The target was a Roadblock/LAMTOR2 domain-containing protein from Parabasalia.

Target sequence: MEENFQESLRSLERQAFVRYSTVVDKNGYSISSSGEATKATAAYVREVHNCAREIFPTEDSIKIVIEGTKNAVTIGEQNDFLVGIQVIKELY

Starting binder sequence: MIIKIRIIIYAKKKPKLSKKAMDKVLEKLVDAIEAINKDLEIKKKVEVEYEVEDDEGIYILTMRLKYKKV

A model of the two together, with the target as the first chain:
């Protein structure tokens, strides 16, 4: 179960131009991360989700997509954790 | 030029915040987004717009950040 989750993260890193991935606990600490993710990245991924939870307090599962012109950040829930992934759309 | 950033939140339940409360949450959201997206190019002075859609039982909150490139 835990190993399947880690393998899923590694697969996402291979699929596209992933800049980072991070798995974040309820306190904002990174459980697993790759690429350019730092401790601050994990904390802010949790904070973004907390803001979304304030908007939808009773929602079972929240998915957040932050789309810019050059990249996108996806934040989703996996069990009791958050998964944050940044992909690069184009290289400039 | 105006650079637009979209934040999309998918939910099955309708949001129940007042406009004032929503504006406060969205401001916090912008600050956090700047910290987690190094190449998002968010400027500190942005105009925030949002809308909520109902697409067959899924509520989609879309937030757009608008700013002028200096």
């Amino acid at each position: 179960m835990e190993e399947n989750f880690q393998e899923s993260l590694r697969s996402l890193e291979r699929q596209a131009f992933v800049r980072y991935s991070t798995v974040v606990d309820k306190n904002g600490y990174s459980i697993s991360s790759s690429g350019e993710a730092t401790k601050a990245t994990a904390a802010y991924v949790r904070e973004v989700h907390n803001c979304a939870r304030e908007i939808f307090p009773t929602e079972d599962s929240i998915k957040i997509v932050i789309e810019g012109t050059k990249n996108a950040v996806t934040i989703g829930e996996q069990n009791d954790f958050l998964v944050g992934i940044q992909v690069i759309k184009e290289l400039y | 030029m105006i650079i637009k950033i979209r934040i999309i939140i998918y939910a099955k339940k309708k949001p129940k915040l007042s406009k004032k409360a929503m504006d406060k949450v969205l401001e916090k959201l912008v600050d956090a987004i700047e910290a987690i997206n190094k190449d998002l190019e968010i400027k500190k002075k942005v105009e925030v717009e949002y809308e909520v859609e109902d697409d067959e039982g899924i509520y989609i909150l879309t937030m757009r950040l608008k700013y002028k490139k200096v």

All structures and binding outcomes here were computed, and none was tested by experiment.

Basically, p.Arg6Val/p.Leu29Gln pushed predicted binding sharply below that of the starting design, which remained the running best. On the binder's first strand, Arg6 had formed a backbone hydrogen bond and a salt bridge with target Glu67, while Leu29, in the binder's helix, had rested against target Val48 and Cys51. The variant could not be placed reliably. A polar glutamine probably suited that nonpolar patch poorly, although the two mutations were not separated.

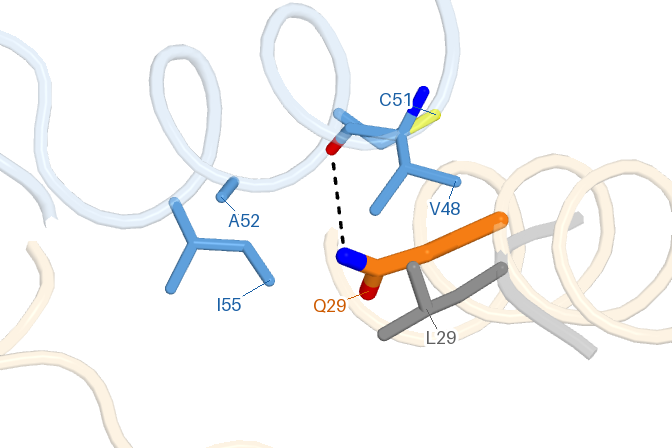
The p.Leu29Gln site beside target Val48, Cys51, Ala52 and Ile55, with the old side chain gray, the new one orange and target residues blue. Each close-up shows one of several predicted models, with close polar atoms joined by dashes; a bond that most other predictions lack is treated as absent in the text.

With p.Lys16Glu/p.Val25Ile in place, the binder appeared in the model to match the running best, and it was not kept. Binder loop residue 16 gave up only a glancing contact with target Ile55. In the binder's helix, Ile25 met target Cys51, Glu54 and Ile55 just as valine had, suggesting room for either branched side chain.

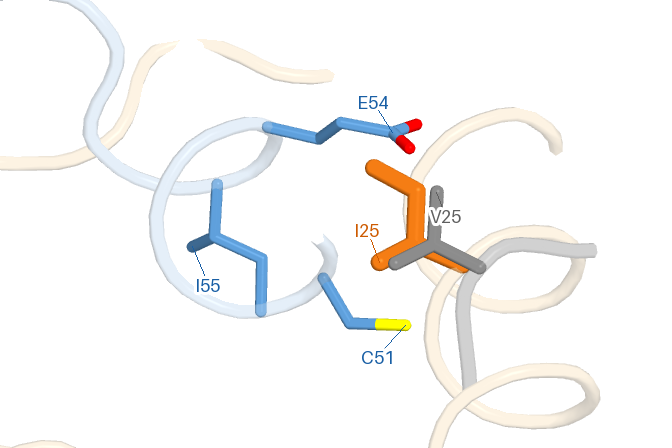
The p.Val25Ile site with target Cys51, Glu54 and Ile55.

With p.Ile36Leu/p.Leu61Met, the binder was predicted to grip the target about the same, so the running best stood. At the end of the binder's helix, Leu36 added target Thr41 and Val48 to the existing contacts with Tyr44 and Val45. However, its backbone hydrogen bond to target Tyr20 disappeared, as did the salt bridge from binder Lys38 to target Glu36. Met61, on the binder's third strand, still covered target Ile55 and Phe56. Gains and losses may have cancelled.

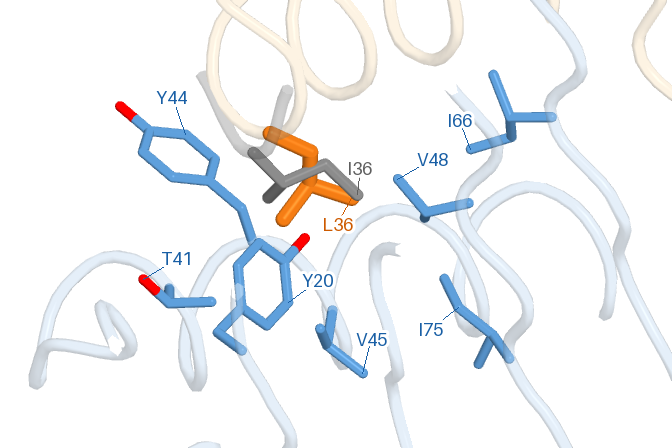
The p.Ile36Leu site with target Tyr20, Thr41, Tyr44, Val45 and Val48.

As far as predicted binding went, p.Lys4His/p.Arg6Asp/p.Leu17Met was neutral and was set aside. On the binder's first strand, residue 4 lost its faint contacts with target Glu67 and Thr69. Asp6 gave up the salt bridge to Glu67 but kept the backbone hydrogen bond, and Met17, in the binder's loop, still touched target Ile55. The salt bridge therefore seemed dispensable while the strands stayed paired.

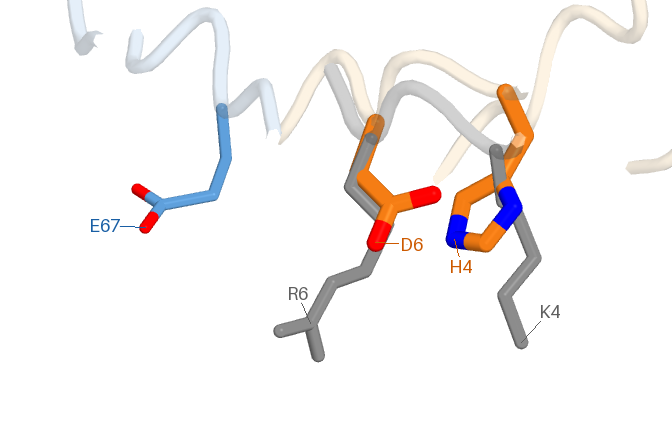
The p.Arg6Asp and p.Lys4His sites with target Glu67.

Basically, p.Pro15Trp/p.Lys28Ser moved predicted binding downward, and the design was dropped. Pro15, in the binder's loop, had nestled against target Ile55 and Phe56. Lys28, in its helix, had touched target Cys51 and paired with Glu54. No dependable arrangement emerged for the variant. Tryptophan may have been too bulky for proline's niche, and serine could not replace lysine's reach or charge.

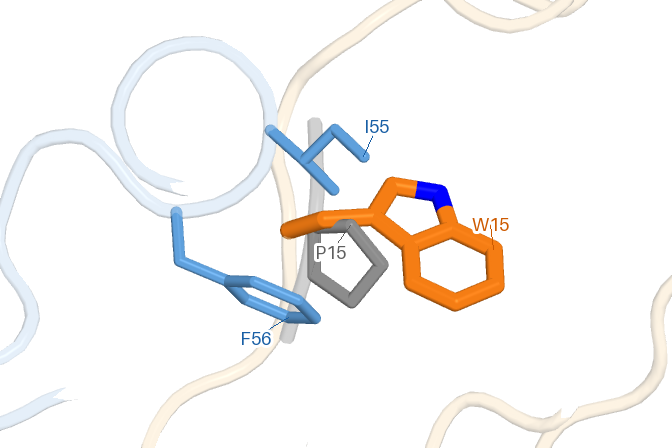
The p.Pro15Trp site with target Ile55 and Phe56.

With p.Tyr10Lys/p.Pro15Trp/p.Ile33Met in place, the binder was computed to fall far short of the running best and was discarded. Binder Tyr10 had hydrogen-bonded through its backbone to target Lys63 and lain against that residue, while binder Ile33 had reached from the helix to target Ile66. The variant's position on the target was uncertain. Lysine beside Lys63 could have introduced repulsion, and the recurring Trp15 was again a suspect.

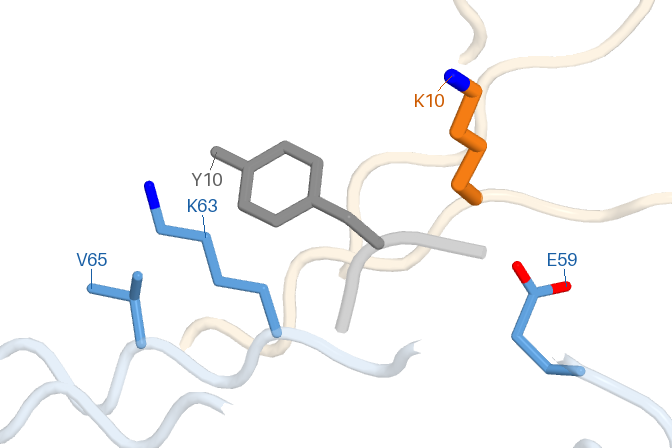
The p.Tyr10Lys site with target Glu59, Lys63 and Val65, the variant laid onto the earlier design's pose.

With p.Lys12Tyr, the modelled binder held the target about equally well, and the mutation was not retained. Like lysine, tyrosine in this binder loop touched target Glu59 and hydrogen-bonded to it through the backbone, which any ordinary side chain could allow. Elsewhere, the salt bridge between binder Lys38 and target Glu36 again vanished without evident cost.

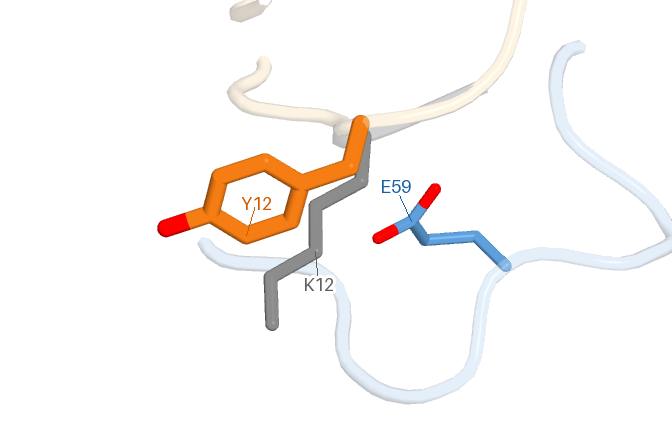
The p.Lys12Tyr site with target Glu59.

For predicted binding, p.Lys13Asn was neutral, leaving the running best unchanged. Binder Lys13 had leaned on target Thr58 and hydrogen-bonded to its backbone. The shorter asparagine turned to target Glu59 for both packing and hydrogen bonding, while the existing backbone bond to Glu59 survived. One polar arrangement apparently substituted for another.

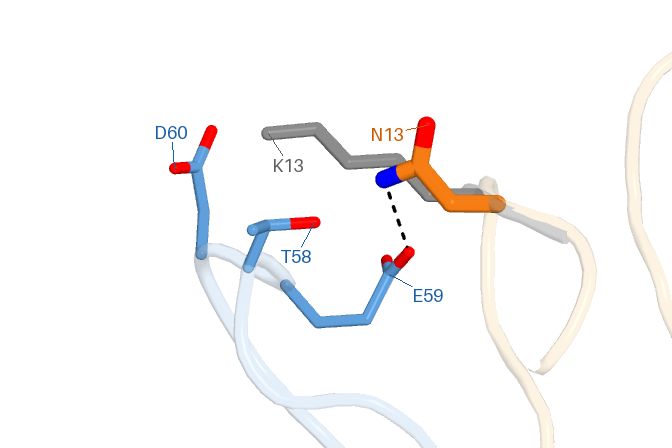
The p.Lys13Asn site with target Thr58, Glu59 and Asp60.

Basically, p.Lys14Gln/p.Val25Ala/p.Ile33Lys lowered predicted binding, and the design was rejected. Binder Lys14 had only grazed target Phe56, but Val25 had covered target Cys51, Glu54 and Ile55, and Ile33 had met target Ile66. The new complex was too uncertain to read. Alanine plausibly left a gap where valine or isoleucine had fitted, and lysine would have brought charge to a hydrophobic contact.

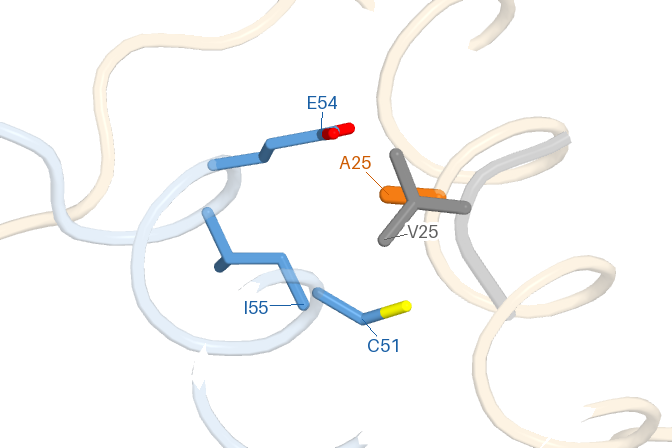
The p.Val25Ala site with target Cys51, Glu54 and Ile55.

With p.Arg6Ile/p.Ala11Gly/p.Lys28Glu in place, the binder was predicted to underperform the running best, which stayed. Binder Ile6 only brushed target Val65 and Glu67, with neither the backbone bond nor the salt bridge. Gly11, at the end of the same strand, lost alanine's contact with target Phe56 and scarcely reached Glu59. Binder Glu28 still touched target Cys51 but now faced Glu54 with a like charge. Binder Leu17 and Leu29 also lost target Ile55 and Cys51, respectively, although binder Ala32 gained Tyr44. Looser pairing, thinner packing and repulsion could all have contributed.

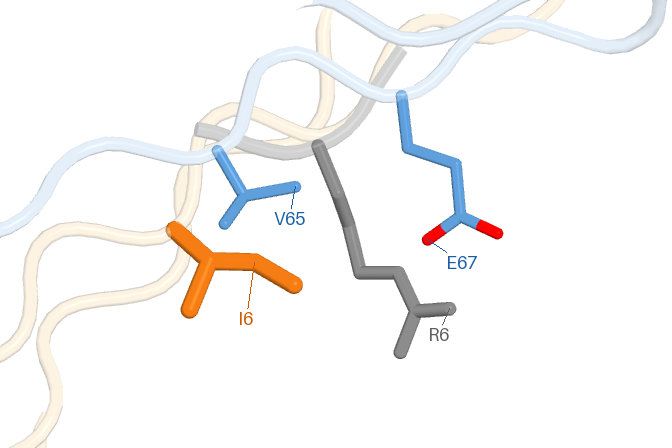
The p.Arg6Ile site with target Val65 and Glu67, the old binder laid onto the new pose.

With p.Ile5Thr/p.Lys14Pro, the binder was predicted to grip the target better, and it became the running best. Residue 5, on the binder's first strand, only skimmed target Ile66 and Glu67 before and after, as did loop residue 14 with target Phe56. These contacts did not explain the gain. Proline may have stiffened the loop in a useful shape, but its effect was not isolated.

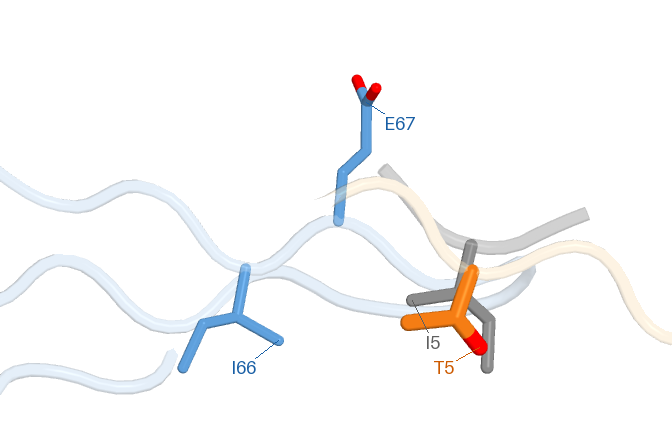
The p.Ile5Thr site with target Ile66 and Glu67.

In terms of predicted binding, p.Leu17Ile was beneficial and was carried forward into a new running best. Leucine in the binder's loop had by then been touching target Glu54 and Ile55, whereas isoleucine touched only Ile55. The gain belonged to this mutation, yet it brought no new contact. Because methionine had appeared in a neutral design, branching near the backbone may have mattered more than hydrophobicity alone.

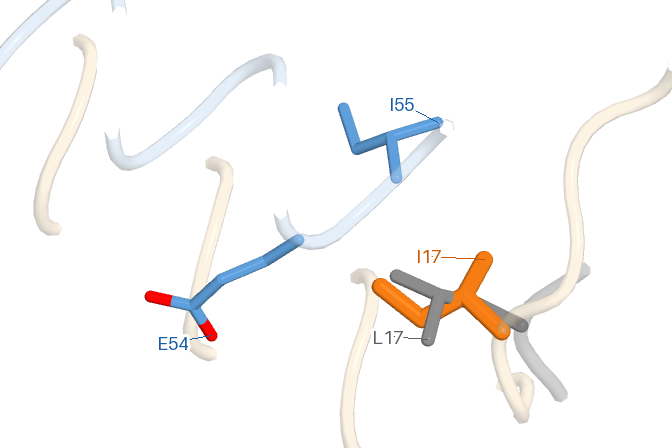
The p.Leu17Ile site with target Glu54 and Ile55.

Basically, p.Lys16Arg/p.Ala35Val left predicted binding where it was, and neither mutation was adopted. In the running best, binder Lys16 now formed a backbone hydrogen bond with target Ile55 and lay against Pro57, and arginine preserved both. In the binder's helix, Val35 added target Ala40 to its contact with Tyr44, which binder Ala32 also reached. The extra packing brought no evident benefit.

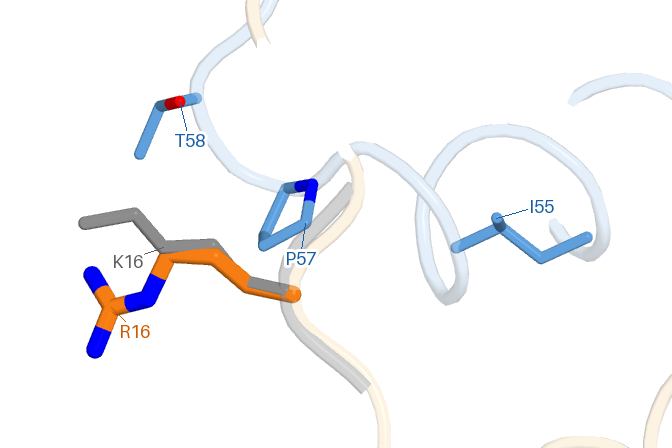
The p.Lys16Arg site with target Ile55, Pro57 and Thr58.

With p.Arg6Glu/p.Ile9Gln/p.Ala11Gly in place, the modelled binder badly underperformed the running best and was abandoned. All three mutations lay on the binder's first strand, where Arg6 had paired with target Glu67, Ile9 had sat among target Ala52, Phe56 and Ile64, and Ala11 had touched target Phe56 and Glu59. No trustworthy complex was obtained. Since an acidic residue 6 had been tolerated earlier, polar Gln9 and flexible Gly11 were the likelier causes.

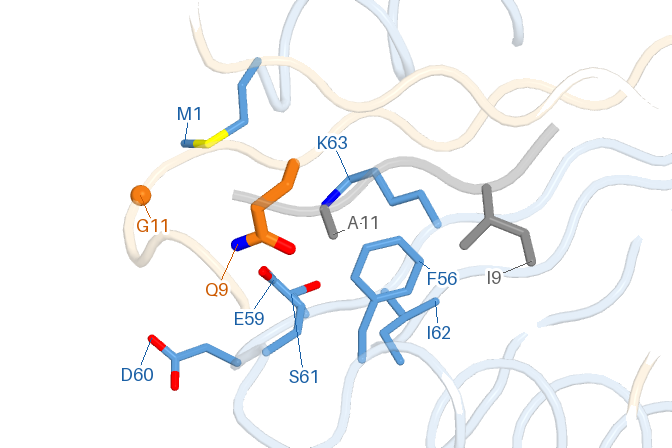
The p.Ile9Gln and p.Ala11Gly sites with target Phe56, Glu59, Ile62 and Lys63, the variant laid onto the earlier design's pose.

With p.Ile7Ala/p.Lys13Leu/p.Met22Ala, the binder's predicted grip was far weaker, and the running best stood. Binder Ile7 had pressed against target Ile66, but alanine hardly reached it or Val65. In the binder's helix, Ala22 lost methionine's contact with target Ile55. Binder Leu13 kept its contact with target Thr58 and backbone bond to Glu59, but lost the hydrogen bond to Thr58 and a salt bridge to Asp60. Binder Ile36 and Asn37 also parted from target Ile66 and Val73, respectively, while binder Ala32 gained Val48. Shrinking two hydrophobic side chains probably hollowed the interface, though the polar losses may have counted too.

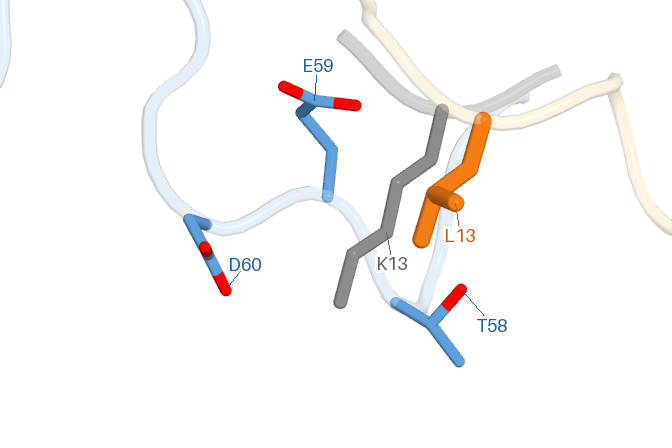
The p.Lys13Leu site with target Thr58, Glu59 and Asp60.

As far as modelled binding went, p.Thr5Glu/p.Ala35Leu/p.Asn37Phe was neutral and was not kept. Binder residue 5 remained marginal, and Leu35 still met target Tyr44. Just beyond the binder's helix, Asn37 had hydrogen-bonded to target Asn71 and Gln86 and touched Val73. Phenylalanine instead lay against target Ile66, Asn71 and Val73. Binder Ile36 lost its links to target Tyr20 and Ile66, and binder Ala32 lost target Glu47. Aromatic packing may have just offset these losses.

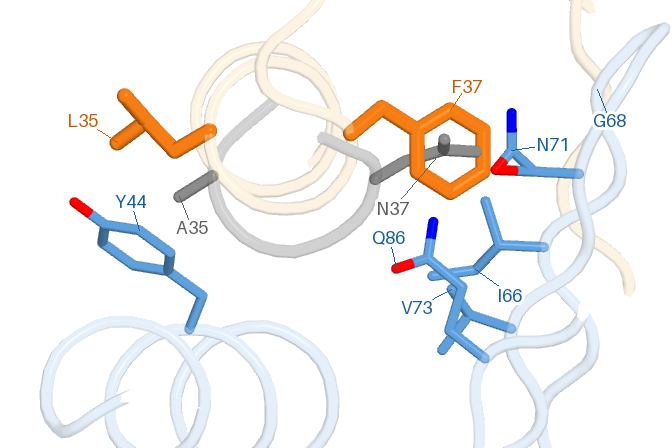
The p.Asn37Phe and p.Ala35Leu sites with target Tyr44, Ile66, Asn71, Val73 and Gln86.

Basically, p.Lys12Asn took predicted binding neither up nor down, so lysine stayed. Binder Asn12 kept the backbone hydrogen bond to target Glu59 and added a contact with target Met1. With lysine, tyrosine and asparagine all tolerated, this position seemed to work mainly through its backbone.

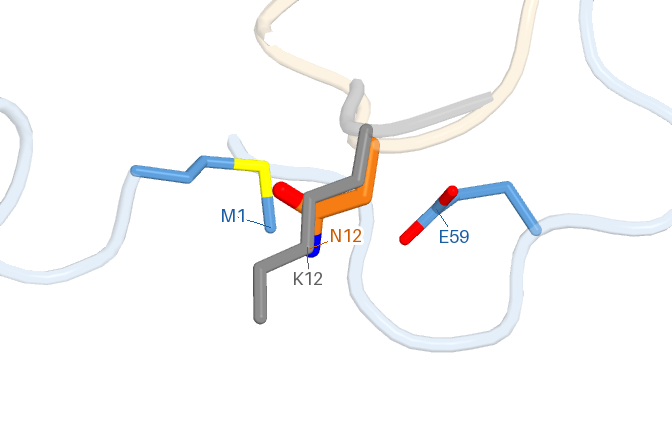
The p.Lys12Asn site with target Met1 and Glu59.

With p.Ile8Thr/p.Val46Ile/p.Arg64Tyr in place, the binder was predicted to outbind the running best by a wide margin, and it took over that role. Binder Thr8 kept isoleucine's backbone hydrogen bond with target Val65. Residues 46 and 64, on the binder's second and third strands, had no persistent target contact before or after. Binder Ala32 gained target Tyr44, but that had also happened without improvement, so the contacts did not account for the result. All three new residues suit β-strands and may have steadied the binder's sheet.

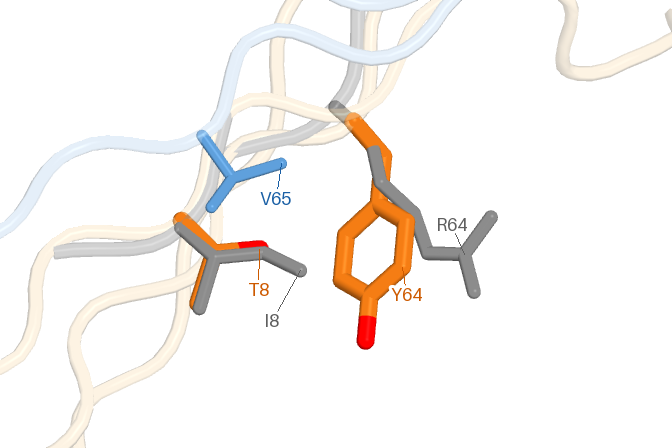
The p.Ile8Thr and p.Arg64Tyr sites with target Val65.

With p.Ile7Tyr/p.Pro15Asp, the binder was computed to hold the target much less well, and both mutations were discarded. Binder Ile7 had lain against target Ile66, and binder Pro15 against target Phe56. The variant found no convincing placement. Tyrosine may have crowded the strand junction, while aspartate would have set a charge beside an aromatic ring and removed proline's rigidity.

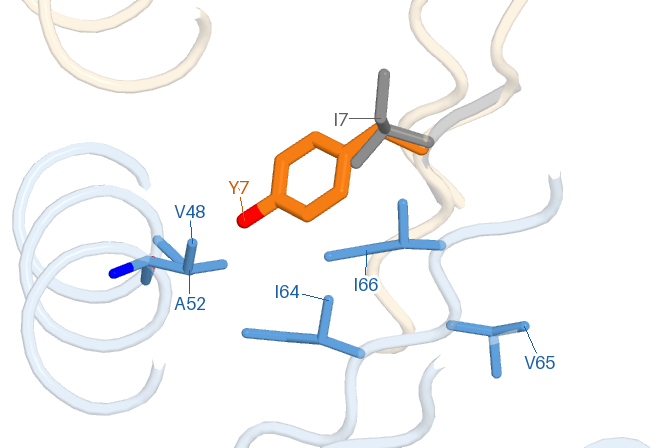
The p.Ile7Tyr site with target Val48, Ala52, Ile64, Val65 and Ile66.

The best design overall carried p.Ile5Thr/p.Ile8Thr/p.Lys14Pro/p.Leu17Ile/p.Val46Ile/p.Arg64Tyr. It had a confidently modelled interface and far better predicted binding than the starting design.

Final binder sequence: MIIKTRITIYAKKPPKISKKAMDKVLEKLVDAIEAINKDLEIKKKIEVEYEVEDDEGIYILTMYLKYKKV

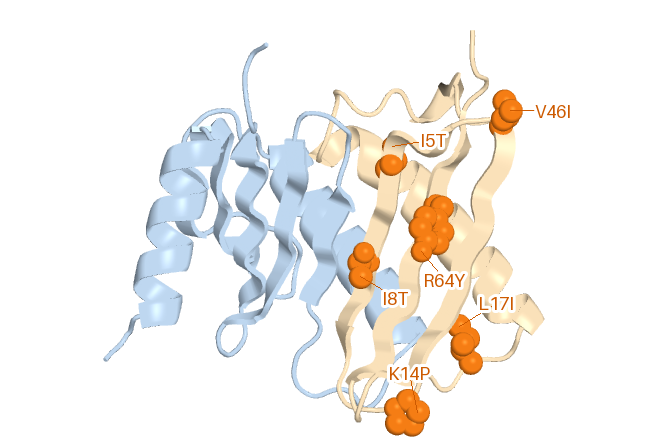
The whole final complex, with the target pale blue, the binder pale orange and side chains that differ from the start as orange spheres.

Against this target, the predictions favored a binder strand whose residues 6, 8 and 10 paired through the backbone with target Glu67, Val65 and Lys63. Between them, branched hydrophobic side chains at binder 7 and 9 covered target Ile66 and the patch of Ala52, Phe56 and Ile64. In the following binder loop, the favored residues were Ala11 and Pro15 against target Phe56, a polar residue 13 near target Glu59, and Ile17 against target Ile55. Binder positions 22, 25, 29, 33, 36 and 61 were best left hydrophobic, covering the target helix from Tyr44 to Ile55 and the neighboring Ile66, with binder Lys28 complementing target Glu54. Binder positions 6, 12, 16, 35 and 37 accepted some variety.

The predictions disfavored designs that put polar groups into the hydrophobic contacts, shrank those side chains, placed glycine at binder 11, replaced binder Pro15 or Ile7, or brought like charges to target Glu54 or Lys63. These warnings came from combined mutations, so individual blame remained uncertain. Extra contacts alone earned little. What the predictions favored was an intact hydrophobic surface and strand pairing, supported by loop and sheet residues that plausibly held the binder in shape.